Target, Salicylate carboxymethyltransferase-like from Pentapetalae: MRESLHFLHSSYSLHWLSQVPEQTENNKGNIYIASTSPPNVPKAYHSQFQRDFFTFLKCRTEEMVTGGRMVLTFMGRKSEDPTNKDGSNSKWELLAMALNDMVSKGLIKEEKMDSFNIPHYTPSLSEVKAEILEEGSFSIDRLEFSEISRTTYYNEYNHSEVSEIVANRIRAVAELLLVSHFGDGIIEEVFCKYKEILLEHISQDQMILEITNLIISVTKK

Starting nanobody (VHH), numbered sequentially along its chain: QVQLVESGGGLVQAGGSLRLSCAASGRTFSSFAMGWFRQAPGKEREIVGAIVALEDSTYYADSVRGRVTISRDYAQNTVYLQMNSLKPEDTAVYYCAAGTKPGMFAITRPEEYDYWGQGTQVTVSS

Backbone model:
Amino acid sequence: MRESLHFLHSSYSLHWLSQVPEQTENNKGNIYIASTSPPNVPKAYHSQFQRDFFTFLKCRTEEMVTGGRMVLTFMGRKSEDPTNKDGSNSKWELLAMALNDMVSKGLIKEEKMDSFNIPHYTPSLSEVKAEILEEGSFSIDRLEFSEISRTTYYNEYNHSEVSEIVANRIRAVAELLLVSHFGDGIIEEVFCKYKEILLEHISQDQMILEITNLIISVTKK
Amino acid sequence: QVQLVESGGGLVQAGGSLRLSCAASGRTFSSFAMGWFRQAPGKEREIVGAIVALEDSTYYADSVRGRVTISRDYAQNTVYLQMNSLKPEDTAVYYCAAGTKPGMFAITRPEEYDYWGQGTQVTVSS
């Protein structure tokens, strides 16, 4: 192995978008891609991911030497259909249910609910591969799923404790987004309801606890 | 406004352990990443490790891998750095940092973090 700047870069931040995708105000009752989302919504999310990931790759190629290697790990999805439920999008769907409960109680206006979307995206393998090839600076050495198991960790806790842990992790990133859009007056009630909804779903279906990660290894041409 | 306060530094013998804490004081804040960095005299600030939303995935620099663990306590709004098997080379000021803006970023780059603590000294003696 020659002297090279082996740029081994593990980043779990690649499933966050630089902004909420434009033209998603018609995503009624949802905060992310869902089966009820109008077709423009998944397309808007994919387009925003394409722009952000292309820019990320361009910045990395300017920093790396020819023959340099990069390894990326980030959340993805197994299905080519972004509306198919998985552990990641289910967490957002359940938060949307908590917000819609606030709408039904008159605590949030329906128009505010319908226009709120999060800057998150979990790409498929084919979407990541397509962007790497389109950008053109890298050859792909490895592109596969890797499961990061949180199942062993959660087996040490009862369902109520797990619902609290999941809710706290979502709140750690979502609270600022929610306050910016809805104000701070609803935060405690929405997360109280979210924990209830999580507990109900975790008790019936453990899919929400599954995490699918992508592992990508590339070499700069 | 977010303020980060590190604690738990001090003098320790080689082979010993320390647990550093980073508490967010004032208002509760969201963060997309929490990083621990260190800076030895005359050297550039370097990543020790990070914990990243949404699933609390962790990253550790090769120089400390296997010897450190980052964890988060949501009830106390605190991030911890547990350091074991400390070496004299670990002597540095340790900083906590937060990245609060969404978007793709390189977690090892200090420029990506928009809030920083004052730092806590860790000194490892022979």

All structures and binding outcomes here were computed, not measured.

## Candidate 1: F105→W

The CDR3 substitution F105→W scored about level with the starting design, which remained the running best. Binder F105 had rested against target S13 and hydrogen-bonded to it through the backbone. Tryptophan kept the bond but lost the side-chain contact, while the backbone of binder E55 gained a hydrogen bond to target R150. The larger ring appeared to find no additional surface to use.

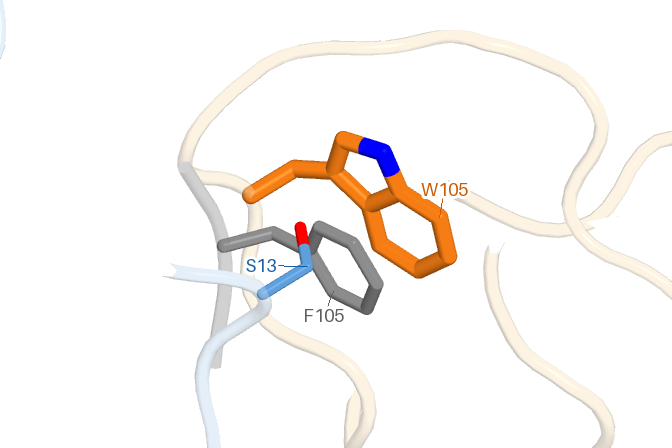
Binder F105→W beside target S13, with the old side chain in gray, the new one in orange and the target in blue. Each close-up shows one of several predicted models, with close polar atoms joined by dashes; the text follows the consensus of the predictions, so the two can differ.

## Candidate 2: A53→Q and S57→T

Together, A53→Q and S57→T in CDR2 were predicted to strengthen binding. Binder A53 had only grazed target V173, and the longer glutamine also brushed target H15 and A172. Binder S57 had leaned on target Y12, whereas threonine had no consistent partner.

Binder S30 traded its hydrogen bond to the target A172 backbone for close contact with A172 and E175. Binder L54 gained a backbone hydrogen bond to target R169 and left W92, and binder E55 lost its salt bridge to target K91. The benefit may have come from a resettling of CDR1 and CDR2, but neither substitution could be credited alone. Both were carried forward.

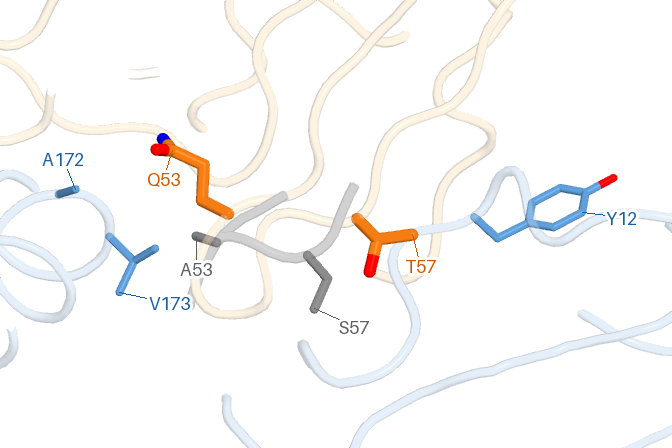
Binder A53→Q and S57→T with target Y12, A172 and V173.

## Candidate 3: A106→S

A106→S in CDR3 scored above the running best and was kept. Alanine and serine both lay against target Y12, and binder T28 lost contact with target E175, so the immediate contacts did not explain the gain. Serine adds a hydroxyl with little extra bulk, which may suit a position beside the polar backbone of a target loop.

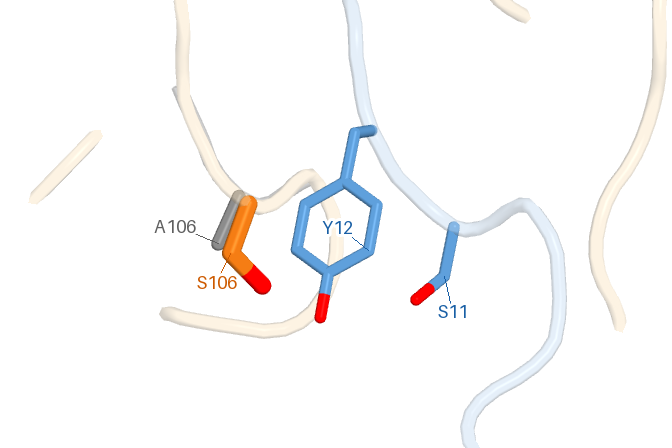
Binder A106→S beside target S11 and Y12.

## Candidate 4: E55→D

The calculation strongly disfavored E55→D in CDR2, and the substitution was dropped. Binder E55 had contacted target H15 and M75 and hydrogen-bonded to the histidine. Aspartate kept M75 and met target I211, but lost H15 entirely. New contacts from binder T28 to target E175 and from binder Y59 to target H9 did not compensate. Aspartate carries the same charge on a chain shorter by one methylene, so the penalty probably reflected the reach or placement of the carboxylate.

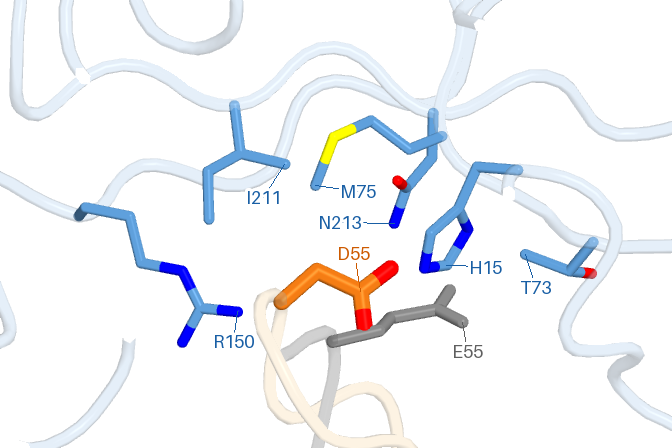
Binder E55→D among target H15, M75, R150 and I211.

## Candidate 5: A33→Y and E112→D

Pairing A33→Y in CDR1 with E112→D in CDR3 left predicted binding essentially unchanged, and the running best stood. Tyrosine reached target S13, where alanine had made no lasting contact, and neither acid at binder position 112 engaged the target. Binder G103 and F105 gained backbone hydrogen bonds to target S13, although F105 stopped resting against it. Binder S30 gained contact with target L176 and lost its bond to the E175 backbone. These exchanges seemed to cancel.

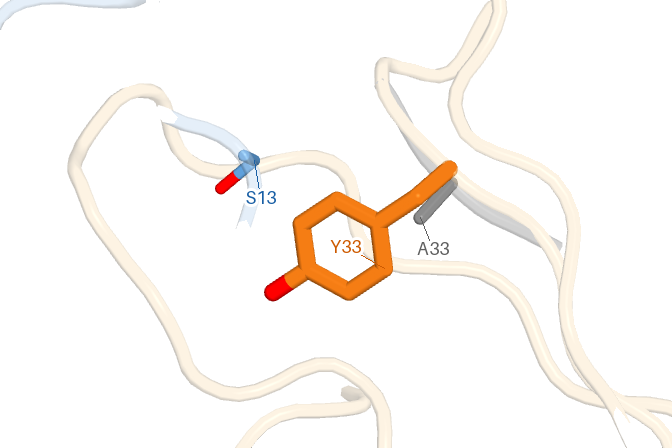
Binder A33→Y next to target S13.

## Candidate 6: T57→S and P102→S

The reversion T57→S, combined with P102→S in CDR3, was predicted to weaken binding. Binder S57 only skimmed target H9. Binder S102 retained proline's contact with target P119 and added a hydrogen bond to the L17 backbone.

Elsewhere, binder S30 lost its hold on target E175 and binder T100 left target L176, while binder T28 and L54 picked up target E175 and W16, respectively. Removing proline may have loosened CDR3, but the cost could not be assigned to either substitution. Neither was kept.

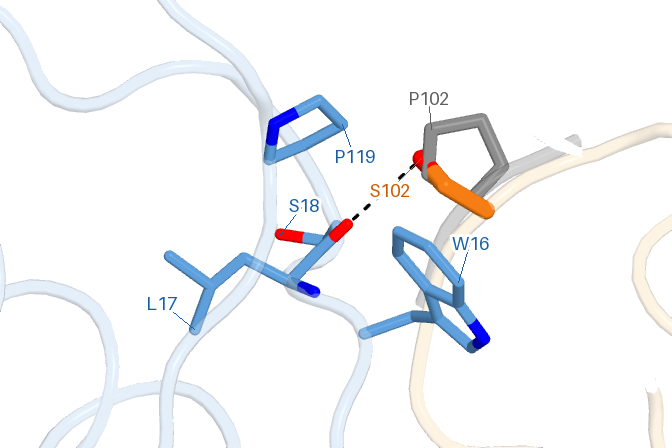
Binder P102→S with target W16, L17, S18 and P119.

## Candidate 7: E55→D and I107→V

E55→D with the CDR3 substitution I107→V scored below the running best and was set aside. Binder D55 again lost target H15 and kept M75, this time adding a backbone hydrogen bond to R150. Binder V107 preserved isoleucine's contact and main-chain hydrogen bond with target S11. Binder S30 and F32 gained target L176, while S30 lost its bond to the target E175 backbone. Given its effect alone in candidate 4, aspartate was the likelier source of the penalty.

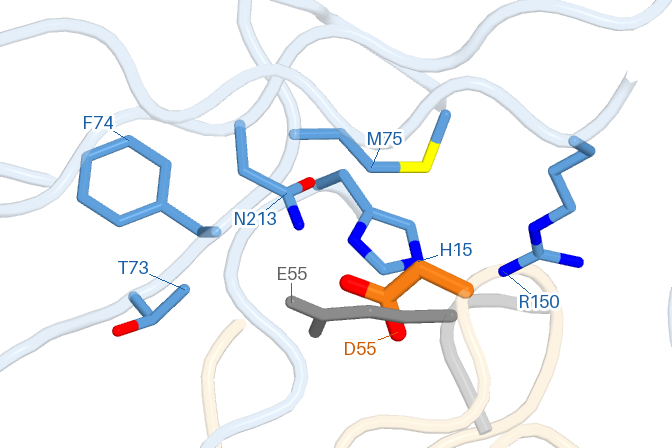
Binder E55→D with target H15, T73, M75 and R150.

## Candidate 8: E111→K

The charge reversal E111→K in CDR3 was disfavored by the calculation and was not retained. Neither side chain made a persistent contact with the target. In CDR1, binder S30 switched a hydrogen bond from the backbone of target E175 to that of A172, and lay against L176 instead of A172 and V173. These shifts did not clearly explain the result, though altered electrostatics or CDR3 shape could have contributed.

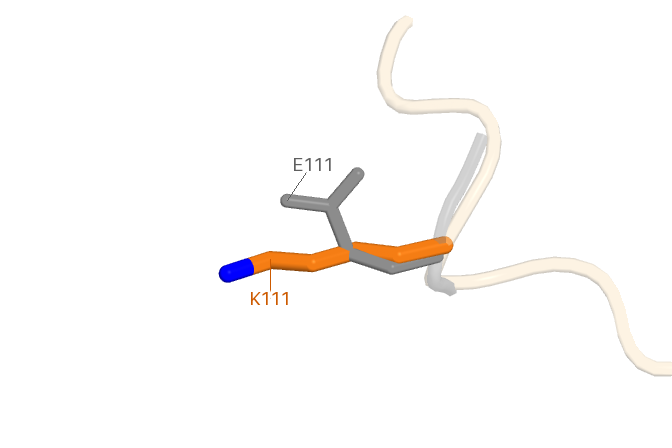
Binder E111→K, with no target residue near enough to be drawn.

## Candidate 9: A33→Y and I107→V

A33→Y with I107→V scored on a par with the running best, which stayed in place. Binder Y33 made only glancing contact with target S13, and binder V107 reproduced isoleucine's interactions with target S11. Binder S30 and F32 gained target L176, while binder F105 lost its side-chain contact with target S13. Valine seemed tolerable, plausibly because it too is branched and hydrophobic and left the main-chain pairing intact.

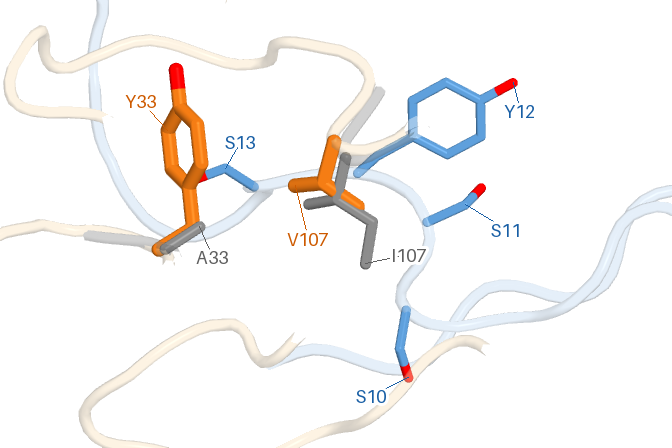
Binder I107→V and A33→Y along target S10, S11, Y12 and S13.

## Candidate 10: S31→N and Y59→G

Weaker binding was predicted for S31→N in CDR1 together with Y59→G in CDR2, so both were discarded. Binder N31 kept serine's main-chain hydrogen bond with target A172. The ring of binder Y59 had lain against target S11, which glycine scarcely reached. Binder F32 also lost target L177, although binder Q53 gained interactions with target H15 and V173. Losing the ring and making the backbone more flexible offered a plausible explanation, but an effect of asparagine could not be excluded.

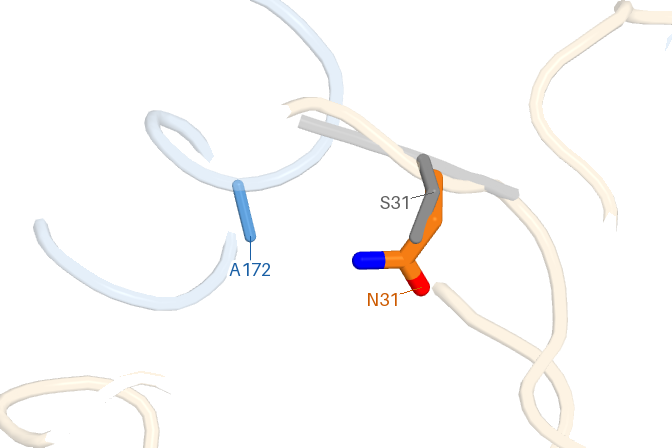
Binder S31→N beside target A172.

## Candidate 11: T28→R and S30→R

T28→R and S30→R in CDR1 scored far below the running best and were rejected. Binder T28 had sat at the fringe of target E175 and L176. Binder S30 had nestled against target A172, V173 and E175, hydrogen-bonding to the backbone of E175 and L176. The variant could not be placed reliably on the target, so its contacts were unknown. Although target E175 offered an opposite charge, arginine may have been too large for the space serine occupied.

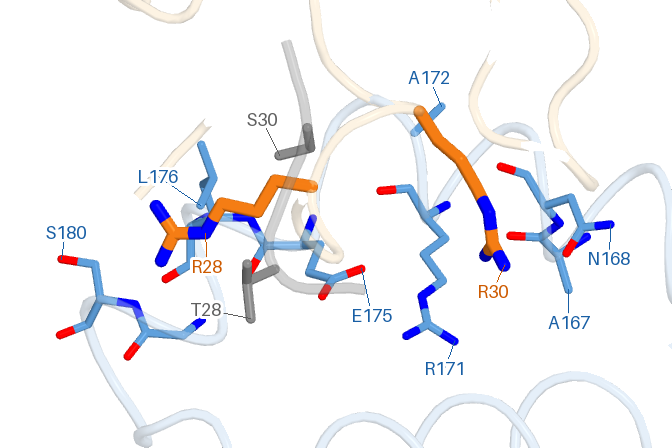
Binder S30→R and T28→R, overlaid on the earlier design's pose, near target R171, A172, E175 and L176.

## Candidate 12: S30→D and V52→T

S30→D, paired with V52→T in CDR2, was predicted to weaken binding greatly, and neither was carried forward. No dependable bound arrangement emerged. In the running best, binder S30 had fitted against the target helix around A172, and binder V52 had contacted target S13. Aspartate could have been repelled by target E175 and nearby backbone carbonyls, while threonine made a nonpolar contact more polar. Either or both might have been responsible.

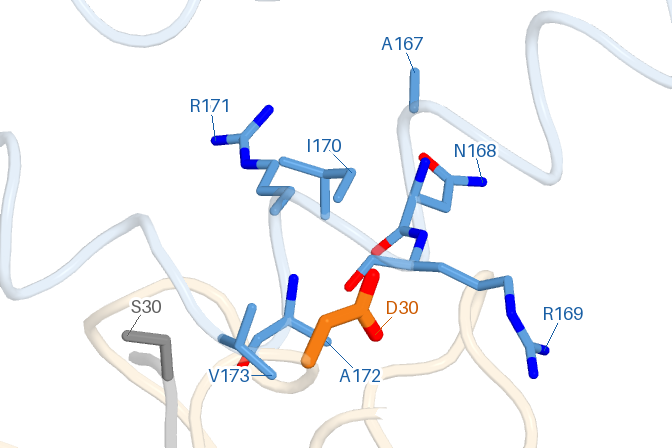
Binder S30→D, superimposed on the earlier design's pose, beside target A167 through V173.

## Candidate 13: F32→L and Y59→L

F32→L with Y59→L was heavily disfavored by the calculation, leaving the running best unchanged. Binder F32 had occupied a hydrophobic patch formed by target W16, V173 and L177, and binder Y59 had covered target S11. The variant's position was too uncertain to assign new contacts. Leucine is hydrophobic but lacks a broad, flat face, so the result suggested that aromatic size or shape mattered at one or both sites.

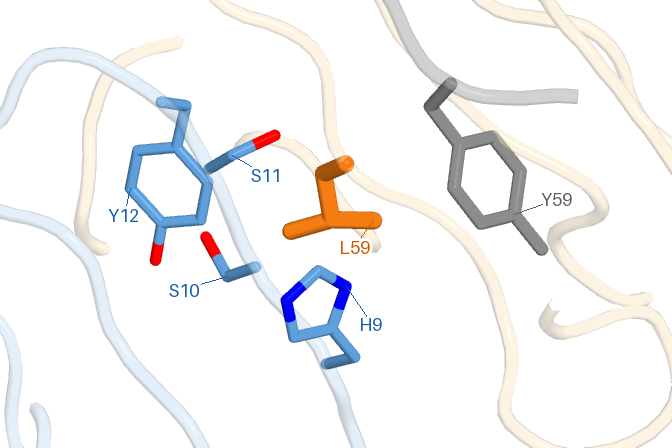
Binder Y59→L with target H9, S10, S11 and Y12.

## Candidate 14: I107→Q

On its own, I107→Q scored below the running best and was dropped. Glutamine stayed against target S11, hydrogen-bonded to its backbone and reached Y12, but isoleucine's main-chain pairing with S11 was gone. Binder T100 also lost target L176, and binder S30 moved a hydrogen bond from target E175 to A172. A flexible polar side chain may have supported the backbone pairing less well than a branched hydrophobic one.

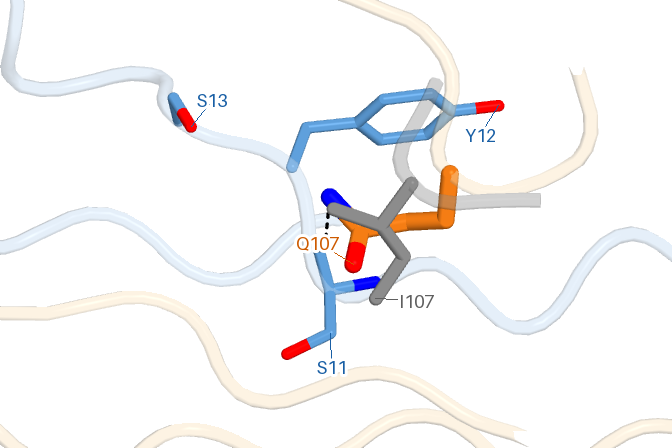
Binder I107→Q beside target S11, Y12 and S13.

## Candidate 15: Y59→W and I107→L

The calculation was largely indifferent to Y59→W with I107→L, and the pair was not adopted. Binder W59 kept target S11 and extended to H9. Binder L107 preserved the contact and main-chain bond with target S11 and added Y12. Retaining an aromatic and an aliphatic residue seemed sufficient, with no benefit from the extra contacts. Binder E55 lost its hydrogen bond to target H15 without a net penalty, suggesting that this bond alone did not explain the earlier aspartate results.

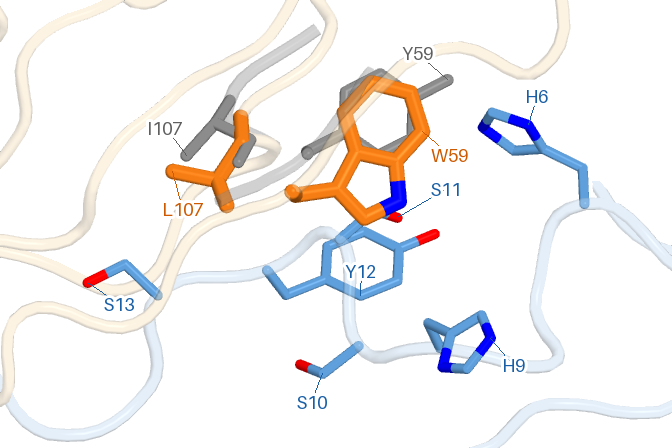
Binder I107→L and Y59→W with target H9, S11, Y12 and S13.

## Candidate 16: A33→Y and P102→Q

A33→Y with P102→Q was favored by the calculation and became the running best. Binder Q102 kept proline's contact with target P119, and also lay against S18 and hydrogen-bonded to its backbone. Binder Y33 had no regular target partner. Binder S30 and F32 gained target L176, and S30 exchanged close contact with target A172 and V173 for a hydrogen bond to the A172 backbone.

Earlier pairs containing A33→Y had been neutral, which pointed toward glutamine, whose longer polar side chain reached a residue that serine had not. This remained an inference, since neither substitution was tested alone.

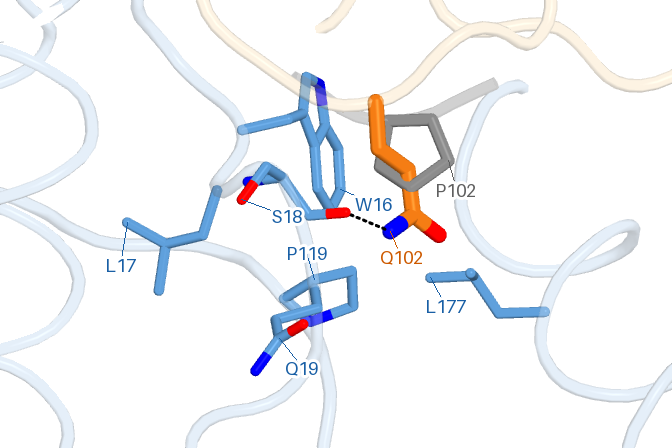
Binder P102→Q with target L17, S18, Q19 and P119.

## The final design and what the predictions favored

Candidate 16 was the best overall, carrying A33→Y, A53→Q, S57→T, P102→Q and A106→S. It scored far above the starting design, and its interface was predicted with confidence.

Final sequence: QVQLVESGGGLVQAGGSLRLSCAASGRTFSSFYMGWFRQAPGKEREIVGAIVQLEDTTYYADSVRGRVTISRDYAQNTVYLQMNSLKPEDTAVYYCAAGTKQGMFSITRPEEYDYWGQGTQVTVSS

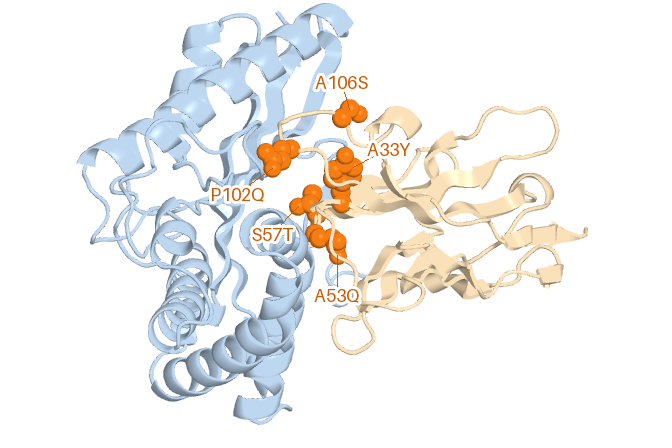
The whole final complex, with the target in pale blue, the binder in pale orange and side chains that differ from the start as orange spheres.

At the target helix spanning N168 to L177, the predictions favored a small hydrogen-bond donor flanked by hydrophobic groups. Binder S30 bonded to the backbone of target A172, V173 and L176, supported by binder T28 bonding to target R171 and E175. Binder F32 covered target W16, V173, L176 and L177, while binder L54 and framework Y74 also lay against this helix. Beside target M75, glutamate was preferred to aspartate at binder position 55.

Along target S10 to S18, the favored design relied on backbone hydrogen bonds, made by binder T58, G103, F105 and I107 and supplemented by the polar side chains of Q102 and S106. An aromatic residue appeared to suit binder position 59, and a branched aliphatic one position 107. Binder M104 sat among target L14, F49, D52, F53 and F56, and binder R109 formed a salt bridge with target E63, although neither was varied.

The predictions argued against shortening binder E55, putting glutamine at position 107 or reversing the charge of E111. On the less direct evidence of paired substitutions, they also disfavored a charged residue at binder position 30 and the loss of the aromatic rings at positions 32 and 59.